The starting design was an antibody Fv, a pair of heavy and light variable domains, with no settled way of sitting on its target, Protein S100 from Phyllostomidae. All the structures and binding effects described here were predicted by computation, and none was measured in a laboratory.

Target: MLTELESALTNFVTVYHKYSLEKGNAHALYRNDFKKMIEAECPQYMKKKSADAWFRELDINSDKAINFEEFLILVIKMGVLAHKESHK

Starting design: VH: QVQLQQSGPEDVKPGASVKISCKASGYSLSTNPFNINWVKQSPGKGLEWLAHIYSGGNTYYNPSLKSRATLTVDKSSSTVYLELRSLTSEDSSVYYCARGGLGGSISGMDYWGQGTTVTVSS VL: DIVMTQTPSSLPVSLGDQASISCRSSQSLSFDDEPSELEWYLQKPGQSPKLLIYKASNRFSGVPDRFSGSGSGTDFTLKISRVEAEDLGIYYCFQDYDEPSTFGAGTKLELK

A model of the two together, with the target as the first chain:
């Protein structure tokens, strides 16, 4: 039985894998797939930046794809926004 | 098992509006991310992509619609609606709804409705 | 808008022939080295379109392996290794890279 936090972490992995493509032994979340993920998974209040702006900000190693670590940075930034929204 | 069922044919006069429904079954729009697209096919002509609506609420309308269209979703009934206003004879076509891919290894419009024929006649 | 140019507009074949359909886009359908956002659809008479190929080269579930897609950037090809009667109809390429998404004008695959 998973705790709530364990379930949340599992869901982050599941979402990343849903939209990313396999690249060797890892995954890559390319620009168009990233845009679709933002459009499909995120509510409007989390979309203060365009998908392209988010993609550029998160592609820290500049390889034109988002790895899982970079995806988790997005989760952190969106989590802060969701927390603020919960107090409105 | 995913199916998209569209509303029946419409025969209307110029200047009227129509509202076409697209009901998803085997796939709940209230519990799943989605991307629903609309495609037009005029008699004897090819396909034209019109618009999409994502589960996050974002829409995009082809400029060819000249701001005469509106997409809405009733998530509880898993139904998407396309409203077309100020119809002319050039709007006489078959209109399809289609489920678009969400990206990754599953892409493309994999399930299509049966089409709704709209006839605009004076 | 990204313009999709299909050639030929009509492709007469005999059953068993190999068929090749070209699609060119007015700009690249990929960002850097990612897969191209190019899809192929078949519409048979009286039916809704059906997805054949996505991301330029991936066959959709249930599509026979005689269909293959190839290409990248701006030039794409759909090949049918041995045309069967069920393959006749109109083929469309489609880009899902930039809004508005656009179809090619179609290629009618028909018997000689």
């Amino acid at each position: 039985m998973l705790t709530e936090l364990e379930s949340a972490l599992t869901n982050f992995v599941t979402v990343y894998h849903k939209y990313s493509l396999e690249k060797g032994n890892a995954h890559a979340l390319y620009r168009n797939d990233f845009k679709k993920m933002i459009e499909a998974e995120c509510p409007q209040y989390m979309k203060k930046k365009s998908a392209d702006a988010w993609f550029r900000e998160l592609d820290i190693n500049s390889d034109k794809a988002i790895n899982f670590e970079e995806f988790l940075i997005l989760v952190i930034k969106m989590g802060v926004l969701a927390h603020k929204e919960s107090h409105k | 098992q995913v199916q998209l069922q569209q509303s029946g044919p419409e025969d209307v006069k110029p200047g009227a509006s129509v509202k076409i429904s697209c009901k998803a079954s085997g796939y709940s729009l209230s519990t799943n991310p989605f991307n629903i697209n609309w495609v037009k096919q005029s008699p004897g002509k090819g396909l034209e992509w019109l618009a999409h609506i994502y589960s996050g609420g974002n829409t995009y309308y082809n400029p060819s619609l000249k701001s005469r269209a509106t997409l809405t979703v009733d998530k509880s009934s898993s139904t998407v609606y396309l409203e077309l206003r100020s119809l002319t004879s050039e709007d006489s076509s078959v209109y399809y709804c289609a489920r678009g891919g969400l990206g990754g290894s599953i892409s493309g419009m994999d399930y299509w409705g049966q089409g709704t024929t709209v006839t605009v006649s004076s | 808008d990204i313009v999709m140019t299909q050639t030929p507009s009509s492709l007469p074949v005999s059953l068993g022939d190999q068929a090749s359909i070209s699609c060119r886009s007015s700009q690249s359908l990929s960002f850097d080295d990612e897969p191209s956002e190019l899809e192929w659809y078949l519409q048979k008479p009286g039916q809704s379109p059906k997805l054949l190929i996505y991301k330029a080269s991936n066959r959709f579930s249930g599509v026979p392996d005689r269909f293959s897609g190839s290409g990248s950037g701006t030039d794409f090809t759909l090949k049918i290794s041995r045309v069967e009667a069920e393959d006749l109809g109109i083929y469309y390429c489609f880009q899902d890279y930039d809004e508005p998404s656009t179809f090619g004008a179609g290629t009618k695959l028909e018997l000689k």

Residues are numbered sequentially along each chain, not by an antibody convention.

## Round 1: Serine in CDR-H3

Changing heavy Gly103 to Ser reduced predicted binding. Neither version could be placed reliably on the target, so contacts offered no explanation. The starting sequence remained the working design.

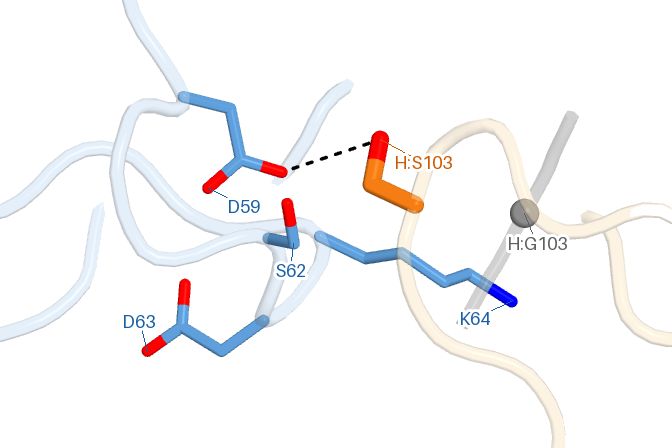
Heavy Gly103 to Ser, with the old residue in gray overlaid on the new in orange, and target Asp59, Ser62, Asp63 and Lys64 in blue. These views use one predicted model apiece and draw its polar contacts as dashes; the description keeps to bonds found in a majority of the models.

## Round 2: Tyrosine in CDR-H2

Heavy Gly56 to Tyr improved predicted binding and was kept. The antibody now had a defined pose, with the tyrosine against target Glu41, Cys42 and Pro43. Glycine has no side chain, whereas an aromatic ring offers a broad face to proline and nearby backbone, which may have anchored the loop.

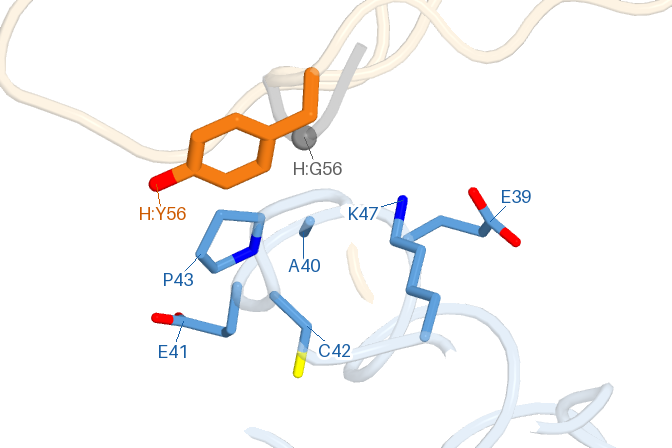
Heavy Gly56 to Tyr, beside target Glu41, Cys42 and Pro43.

## Round 3: CDR-H2 and CDR-L1

With heavy Ser55 to Leu, light Asp32 to Ser and light Pro35 to Ile, the modelled interaction got much weaker. Heavy Ser55 had hydrogen-bonded to the backbone of target Ala40, which a leucine side chain cannot do. Light Asp32 had rested against target Lys64, and light Pro35 against target Leu21 and Tyr30. The pose became uncertain, and any of the three changes could have been responsible.

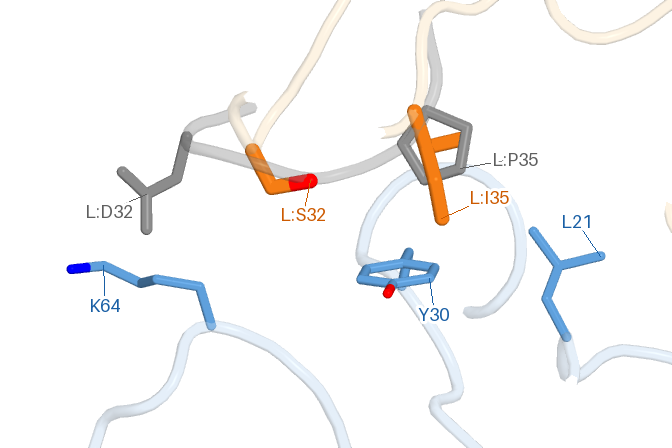
Light Asp32 to Ser and Pro35 to Ile, shown with target Leu21, Tyr30 and Lys64.

## Round 4: Isoleucine at heavy 56

Heavy Tyr56 to Ile was predicted to be very harmful. Without the ring against target Glu41, Cys42 and Pro43, no dependable pose remained. Hydrophobicity alone was apparently insufficient, perhaps because a short, branched side chain could not cover the same surface.

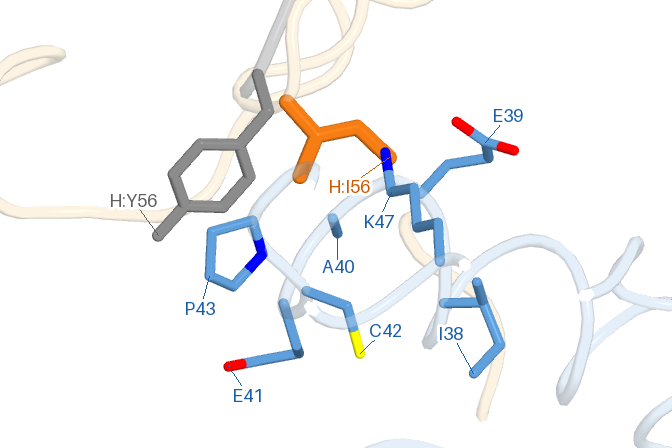
Heavy Tyr56 to Ile, with target Ile38 through Pro43.

## Round 5: CDR-H1 and CDR-L3

Heavy Asn35 to Leu together with light Pro100 to Val greatly improved the modelled interface, and both entered the working design. Neither position touched the target consistently, before or after. Hydrogen bonds appeared elsewhere: heavy Asn58 to the backbone of target Glu39, heavy Tyr60 to the same glutamate, and the heavy Gly101 backbone to target Lys36. The benefit was probably indirect, through loop shape or packing, and could not be assigned to either change alone.

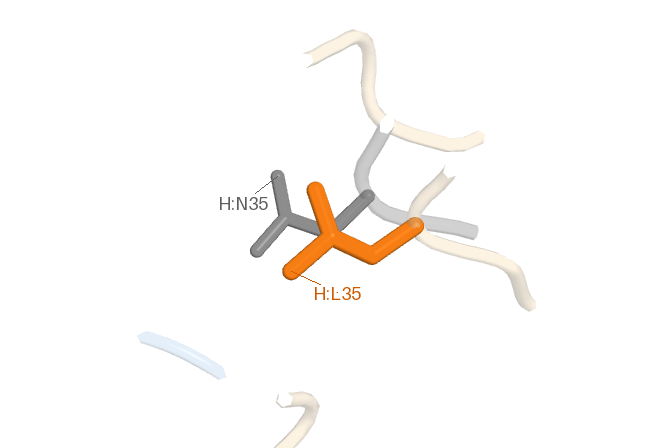
Heavy Asn35 to Leu, with no target residue near enough to draw.

## Round 6: Larger side chains in CDR-H3

The variant carrying heavy Leu102 to Trp, Gly103 to Lys and Ser105 to Leu was predicted to bind far worse. Heavy Leu102 and Gly103 had both grazed target Tyr19, Asp33 and Lys36, while heavy Ser105 had hydrogen-bonded to the target backbone at His17, Lys18 and Ser20. The variant had no clear placement, possibly because the extra bulk and missing hydroxyl disrupted this close approach.

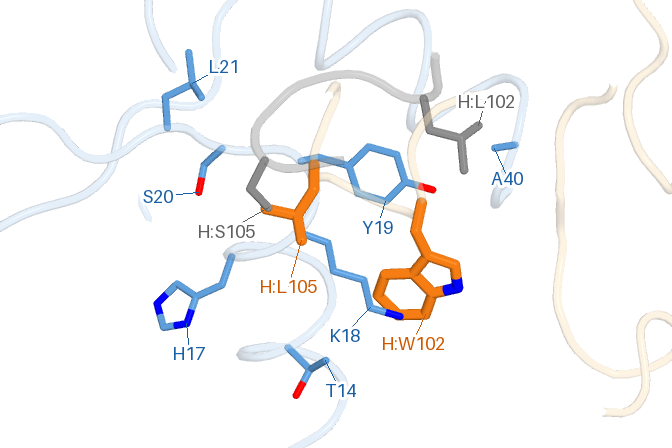
Heavy Ser105 to Leu and Leu102 to Trp, with target His17 through Leu21 and Ala40.

## Round 7: Three heavy-chain aromatics

Predicted binding fell sharply when heavy Phe34 went to Leu, Tyr54 to His and Tyr56 to Pro. Heavy Phe34 had only brushed target Ala40, but heavy Tyr54 had lain against target Glu39 and Ala40, with heavy Tyr56 covering the next three residues. The pose was no longer reliable. Lost aromatic packing and proline's backbone constraint were both plausible causes.

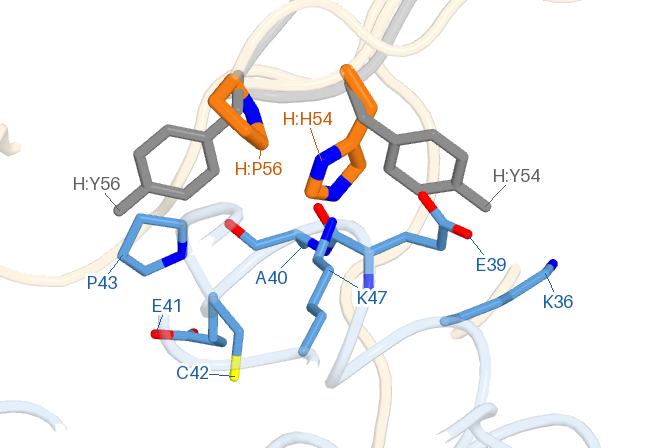
Heavy Tyr56 to Pro and Tyr54 to His, with target Glu39 through Pro43.

## Round 8: Heavy loops and light framework

Combining heavy Pro33 to Gly, heavy Tyr54 to Thr and light Tyr54 to Glu made the modelled interface deteriorate badly. The two heavy residues had together covered target Glu39, Ala40 and Glu41, while the light tyrosine had made slight contact with target Leu21. No trustworthy pose emerged, perhaps because the smaller heavy residues offered too little packing surface.

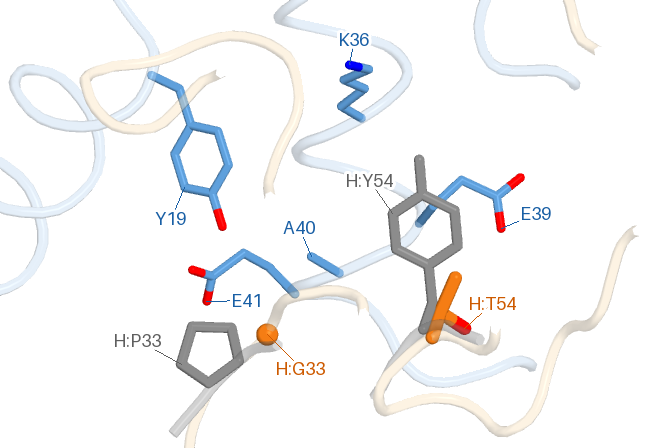
Heavy Pro33 to Gly and Tyr54 to Thr, with target Glu39, Ala40 and Glu41.

## Round 9: Tryptophan at heavy 56

Heavy Tyr56 to Trp greatly reduced predicted binding. Locally the fit looked reasonable: tryptophan still lay against target Cys42 and Pro43, and hydrogen-bonded to the Glu41 backbone. Heavy Leu102 even gained packing with target Tyr19 and Ala40. However, heavy Asn58 lost its bond to the target Glu39 backbone, and heavy Ser105 lost bonds to target His17 and Lys18. The larger ring may have shifted the antibody at the expense of those bonds.

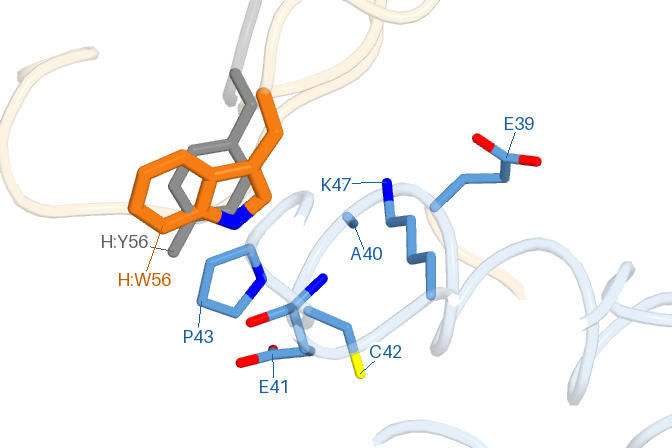
Heavy Tyr56 to Trp, beside target Glu41, Cys42 and Pro43.

## Round 10: Heavy 34 and 56

Pairing heavy Phe34 to Tyr with heavy Tyr56 to Leu weakened the modelled interaction severely. The phenylalanine had been at the edge of contact with target Ala40, and the tyrosine had covered target Glu41 through Pro43. The variant could not be placed with confidence. The resemblance to round 4 made leucine the likelier cause, though it was not tested alone.

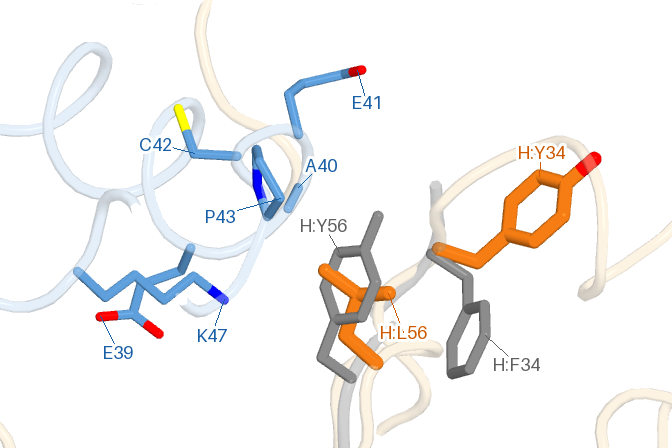
Heavy Tyr56 to Leu and Phe34 to Tyr, with target Glu39 through Pro43.

## Round 11: Heavy 56 and 101

Heavy Tyr56 to Ala plus heavy Gly101 to Tyr was predicted to be strongly harmful. Alanine gave up the ring's packing and merely grazed target Lys47. The new tyrosine found no lasting contact where glycine's backbone had bonded to target Lys36. Light Phe31 gained contact with target Lys64, but heavy Ser55, Gly104 and Ser105 all lost interactions, suggesting that both altered loops were disturbed.

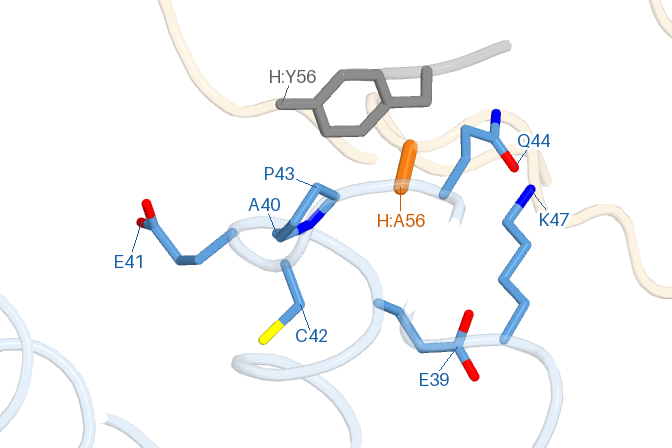
Heavy Tyr56 to Ala, with target Glu39 through Gln44 and Lys47.

## Round 12: Arginine at light 37

After light Glu37 was changed to Arg, the antibody was predicted to bind much worse. The glutamate had sat near the likewise negative target Asp33, so a positive charge might have seemed attractive. Yet it had also packed against and hydrogen-bonded to target Asn32. Arginine left the pose unresolved, suggesting that this fit mattered more than the repulsion.

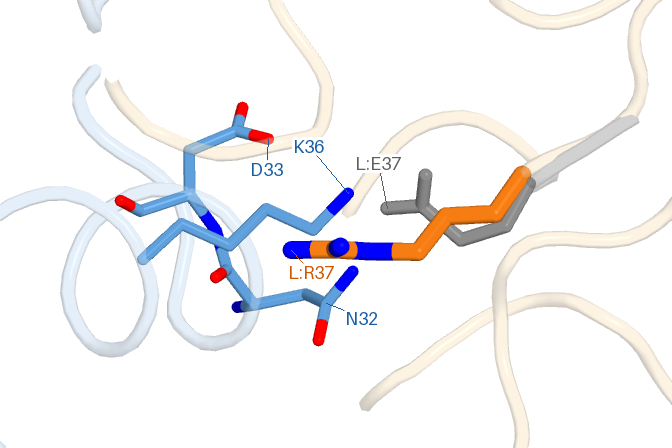
Light Glu37 to Arg, with target Asn32, Asp33 and Lys36.

## Round 13: Glutamate at light 31

Light Phe31 to Glu was predicted to be helpful and joined the working design. Phenylalanine had made no consistent contact, while glutamate just reached target Arg31. Charge attraction may have contributed, although no salt bridge was seen.

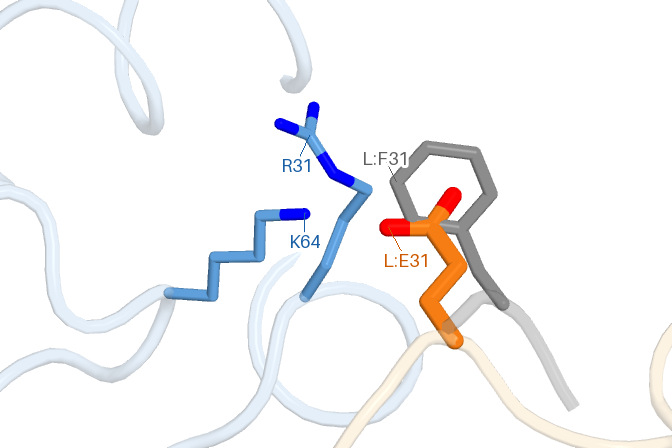
Light Phe31 to Glu, with target Arg31 and Lys64.

## Round 14: Aspartate at light 99

Light Glu99 to Asp left predicted binding essentially unchanged. The charge stayed the same, and neither side chain engaged the target steadily. The working design kept glutamate.

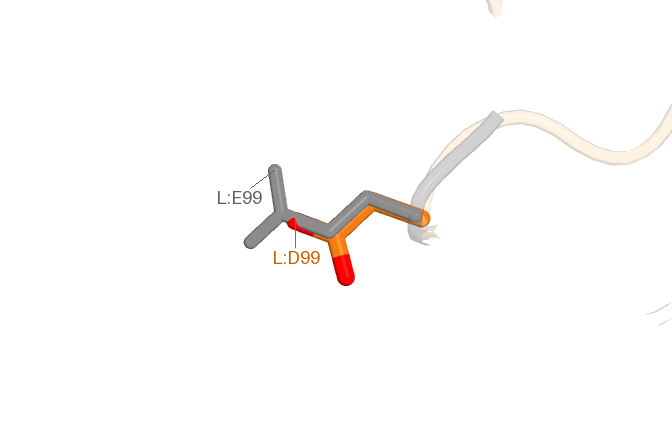
Light Glu99 to Asp, with no target residue within drawing range.

## Round 15: Asparagine at heavy 105

Heavy Ser105 to Asn was predicted to be harmless but brought no clear gain, so serine stayed. Asparagine still hydrogen-bonded to the target backbone at His17, Lys18 and Ser20, although heavy Gly104 lost a backbone bond with target Tyr19. Either small polar residue seemed to suit the position.

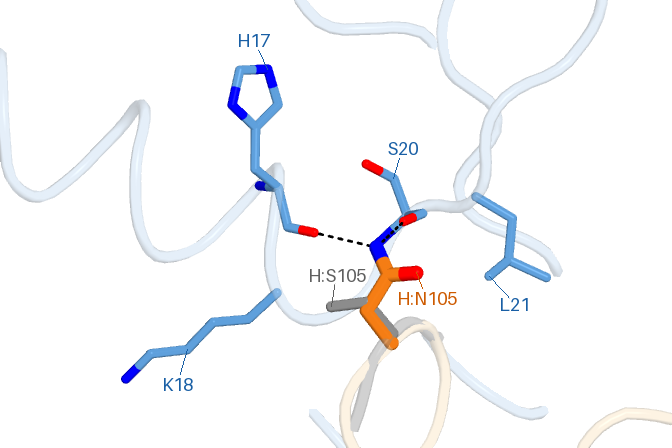
Heavy Ser105 to Asn, beside target His17, Lys18, Ser20 and Leu21.

## Round 16: CDR-H3 and CDR-L3

With heavy Gly100 to Asp, light Tyr97 to Asn and light Glu99 to Asp, the modelled interaction got stronger, and all three were kept. None of these positions had held a steady contact. Now heavy Asp100 formed a salt bridge with target Lys36, light Asp99 formed one with target Lys35, and light Asn97 brushed target Asn32. Heavy Leu35, Tyr60 and Leu102 gained packing, while heavy Gly101 and Gly104 lost backbone hydrogen bonds.

Pairing acids with the adjacent lysines plausibly outweighed those losses. Light Asp99 had made no difference alone, so its salt bridge apparently depended on the accompanying changes.

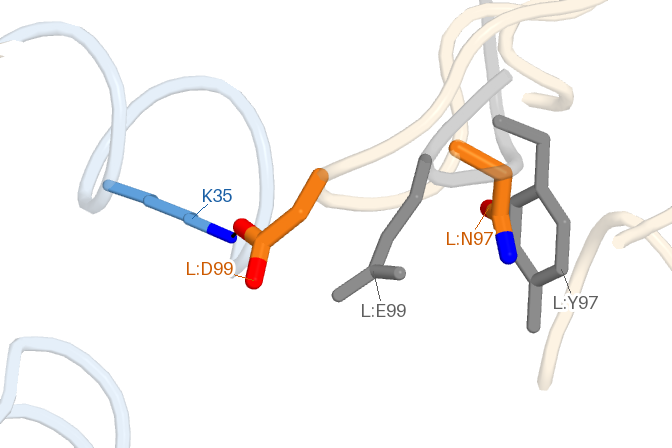
Light Tyr97 to Asn and Glu99 to Asp, with target Lys35.

## Round 17: Three changes in CDR-H2

Heavy Tyr54 to Phe, Tyr56 to Ala and Asn58 to Arg together reduced predicted binding steeply. Phenylalanine kept the packing with target Glu39 and Ala40 and added Lys36. Arginine replaced asparagine's hydrogen bonds to target Glu39 with a salt bridge, and alanine made a backbone bond to that residue. However, the tyrosine's cover of target Glu41 through Pro43 was gone, heavy Tyr60 lost packing with target Glu39, and light Asp98 lost its salt bridge to target Lys35. The new contacts apparently could not compensate.

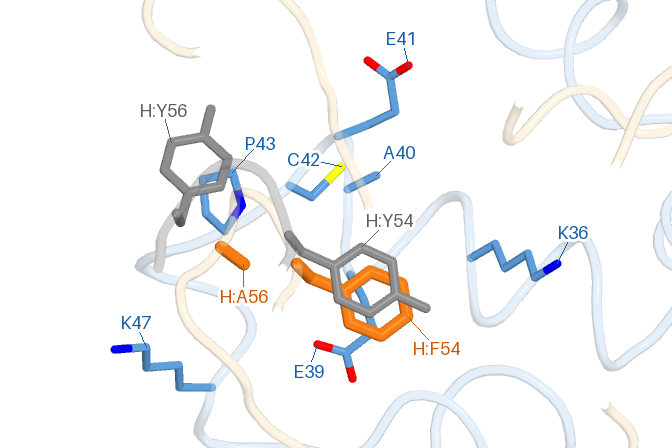
Heavy Tyr56 to Ala and Tyr54 to Phe, with target Lys36 and Glu39 through Pro43.

## What this target wants

The best design came from round 16 and was predicted to bind far better than the start, in a well-defined pose. It carried heavy Asn35 to Leu, Gly56 to Tyr and Gly100 to Asp, plus light Phe31 to Glu, Tyr97 to Asn, Glu99 to Asp and Pro100 to Val.

Final design: VH: QVQLQQSGPEDVKPGASVKISCKASGYSLSTNPFLINWVKQSPGKGLEWLAHIYSYGNTYYNPSLKSRATLTVDKSSSTVYLELRSLTSEDSSVYYCARDGLGGSISGMDYWGQGTTVTVSS VL: DIVMTQTPSSLPVSLGDQASISCRSSQSLSEDDEPSELEWYLQKPGQSPKLLIYKASNRFSGVPDRFSGSGSGTDFTLKISRVEAEDLGIYYCFQDNDDVSTFGAGTKLELK

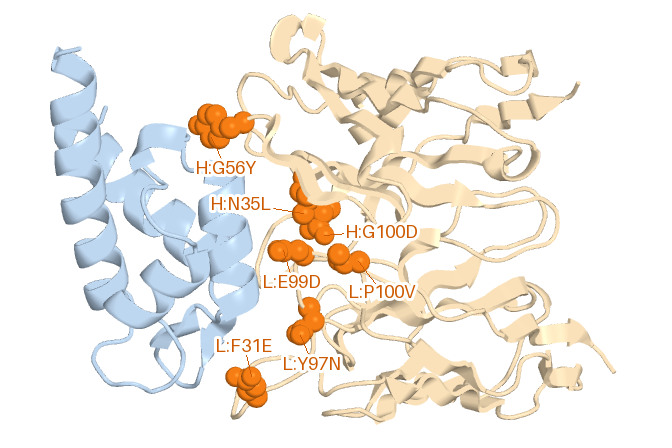
The whole final complex, with the target pale blue, the antibody pale orange and side chains that differ from the start as orange spheres.

The predictions most clearly favored tyrosine at heavy 56, lying against target Glu41, Cys42 and Pro43. Around it, the rings of heavy Pro33 and Tyr54 supplied packing, while heavy Ser55, Asn58 and Tyr60 hydrogen-bonded to target Glu39 or Ala40.

They also favored acids facing the target's lysines: heavy Asp100 and light Asp96 at Lys36, light Asp98 and Asp99 at Lys35, and light Asp33 at Lys23. Light Lys55 paired with target Asp33, and light Glu37 bonded to target Asn32. Nonpolar contact came from heavy Leu35 and Leu102 and light Pro35, while heavy Gly104 met the target backbone at Lys18.

The modelled results argued against reversing the charge at light 37, loading CDR-H3 with bulky residues, and replacing heavy Tyr56. Every variant that gave up that tyrosine, whether alone or alongside other changes, was predicted to bind far worse.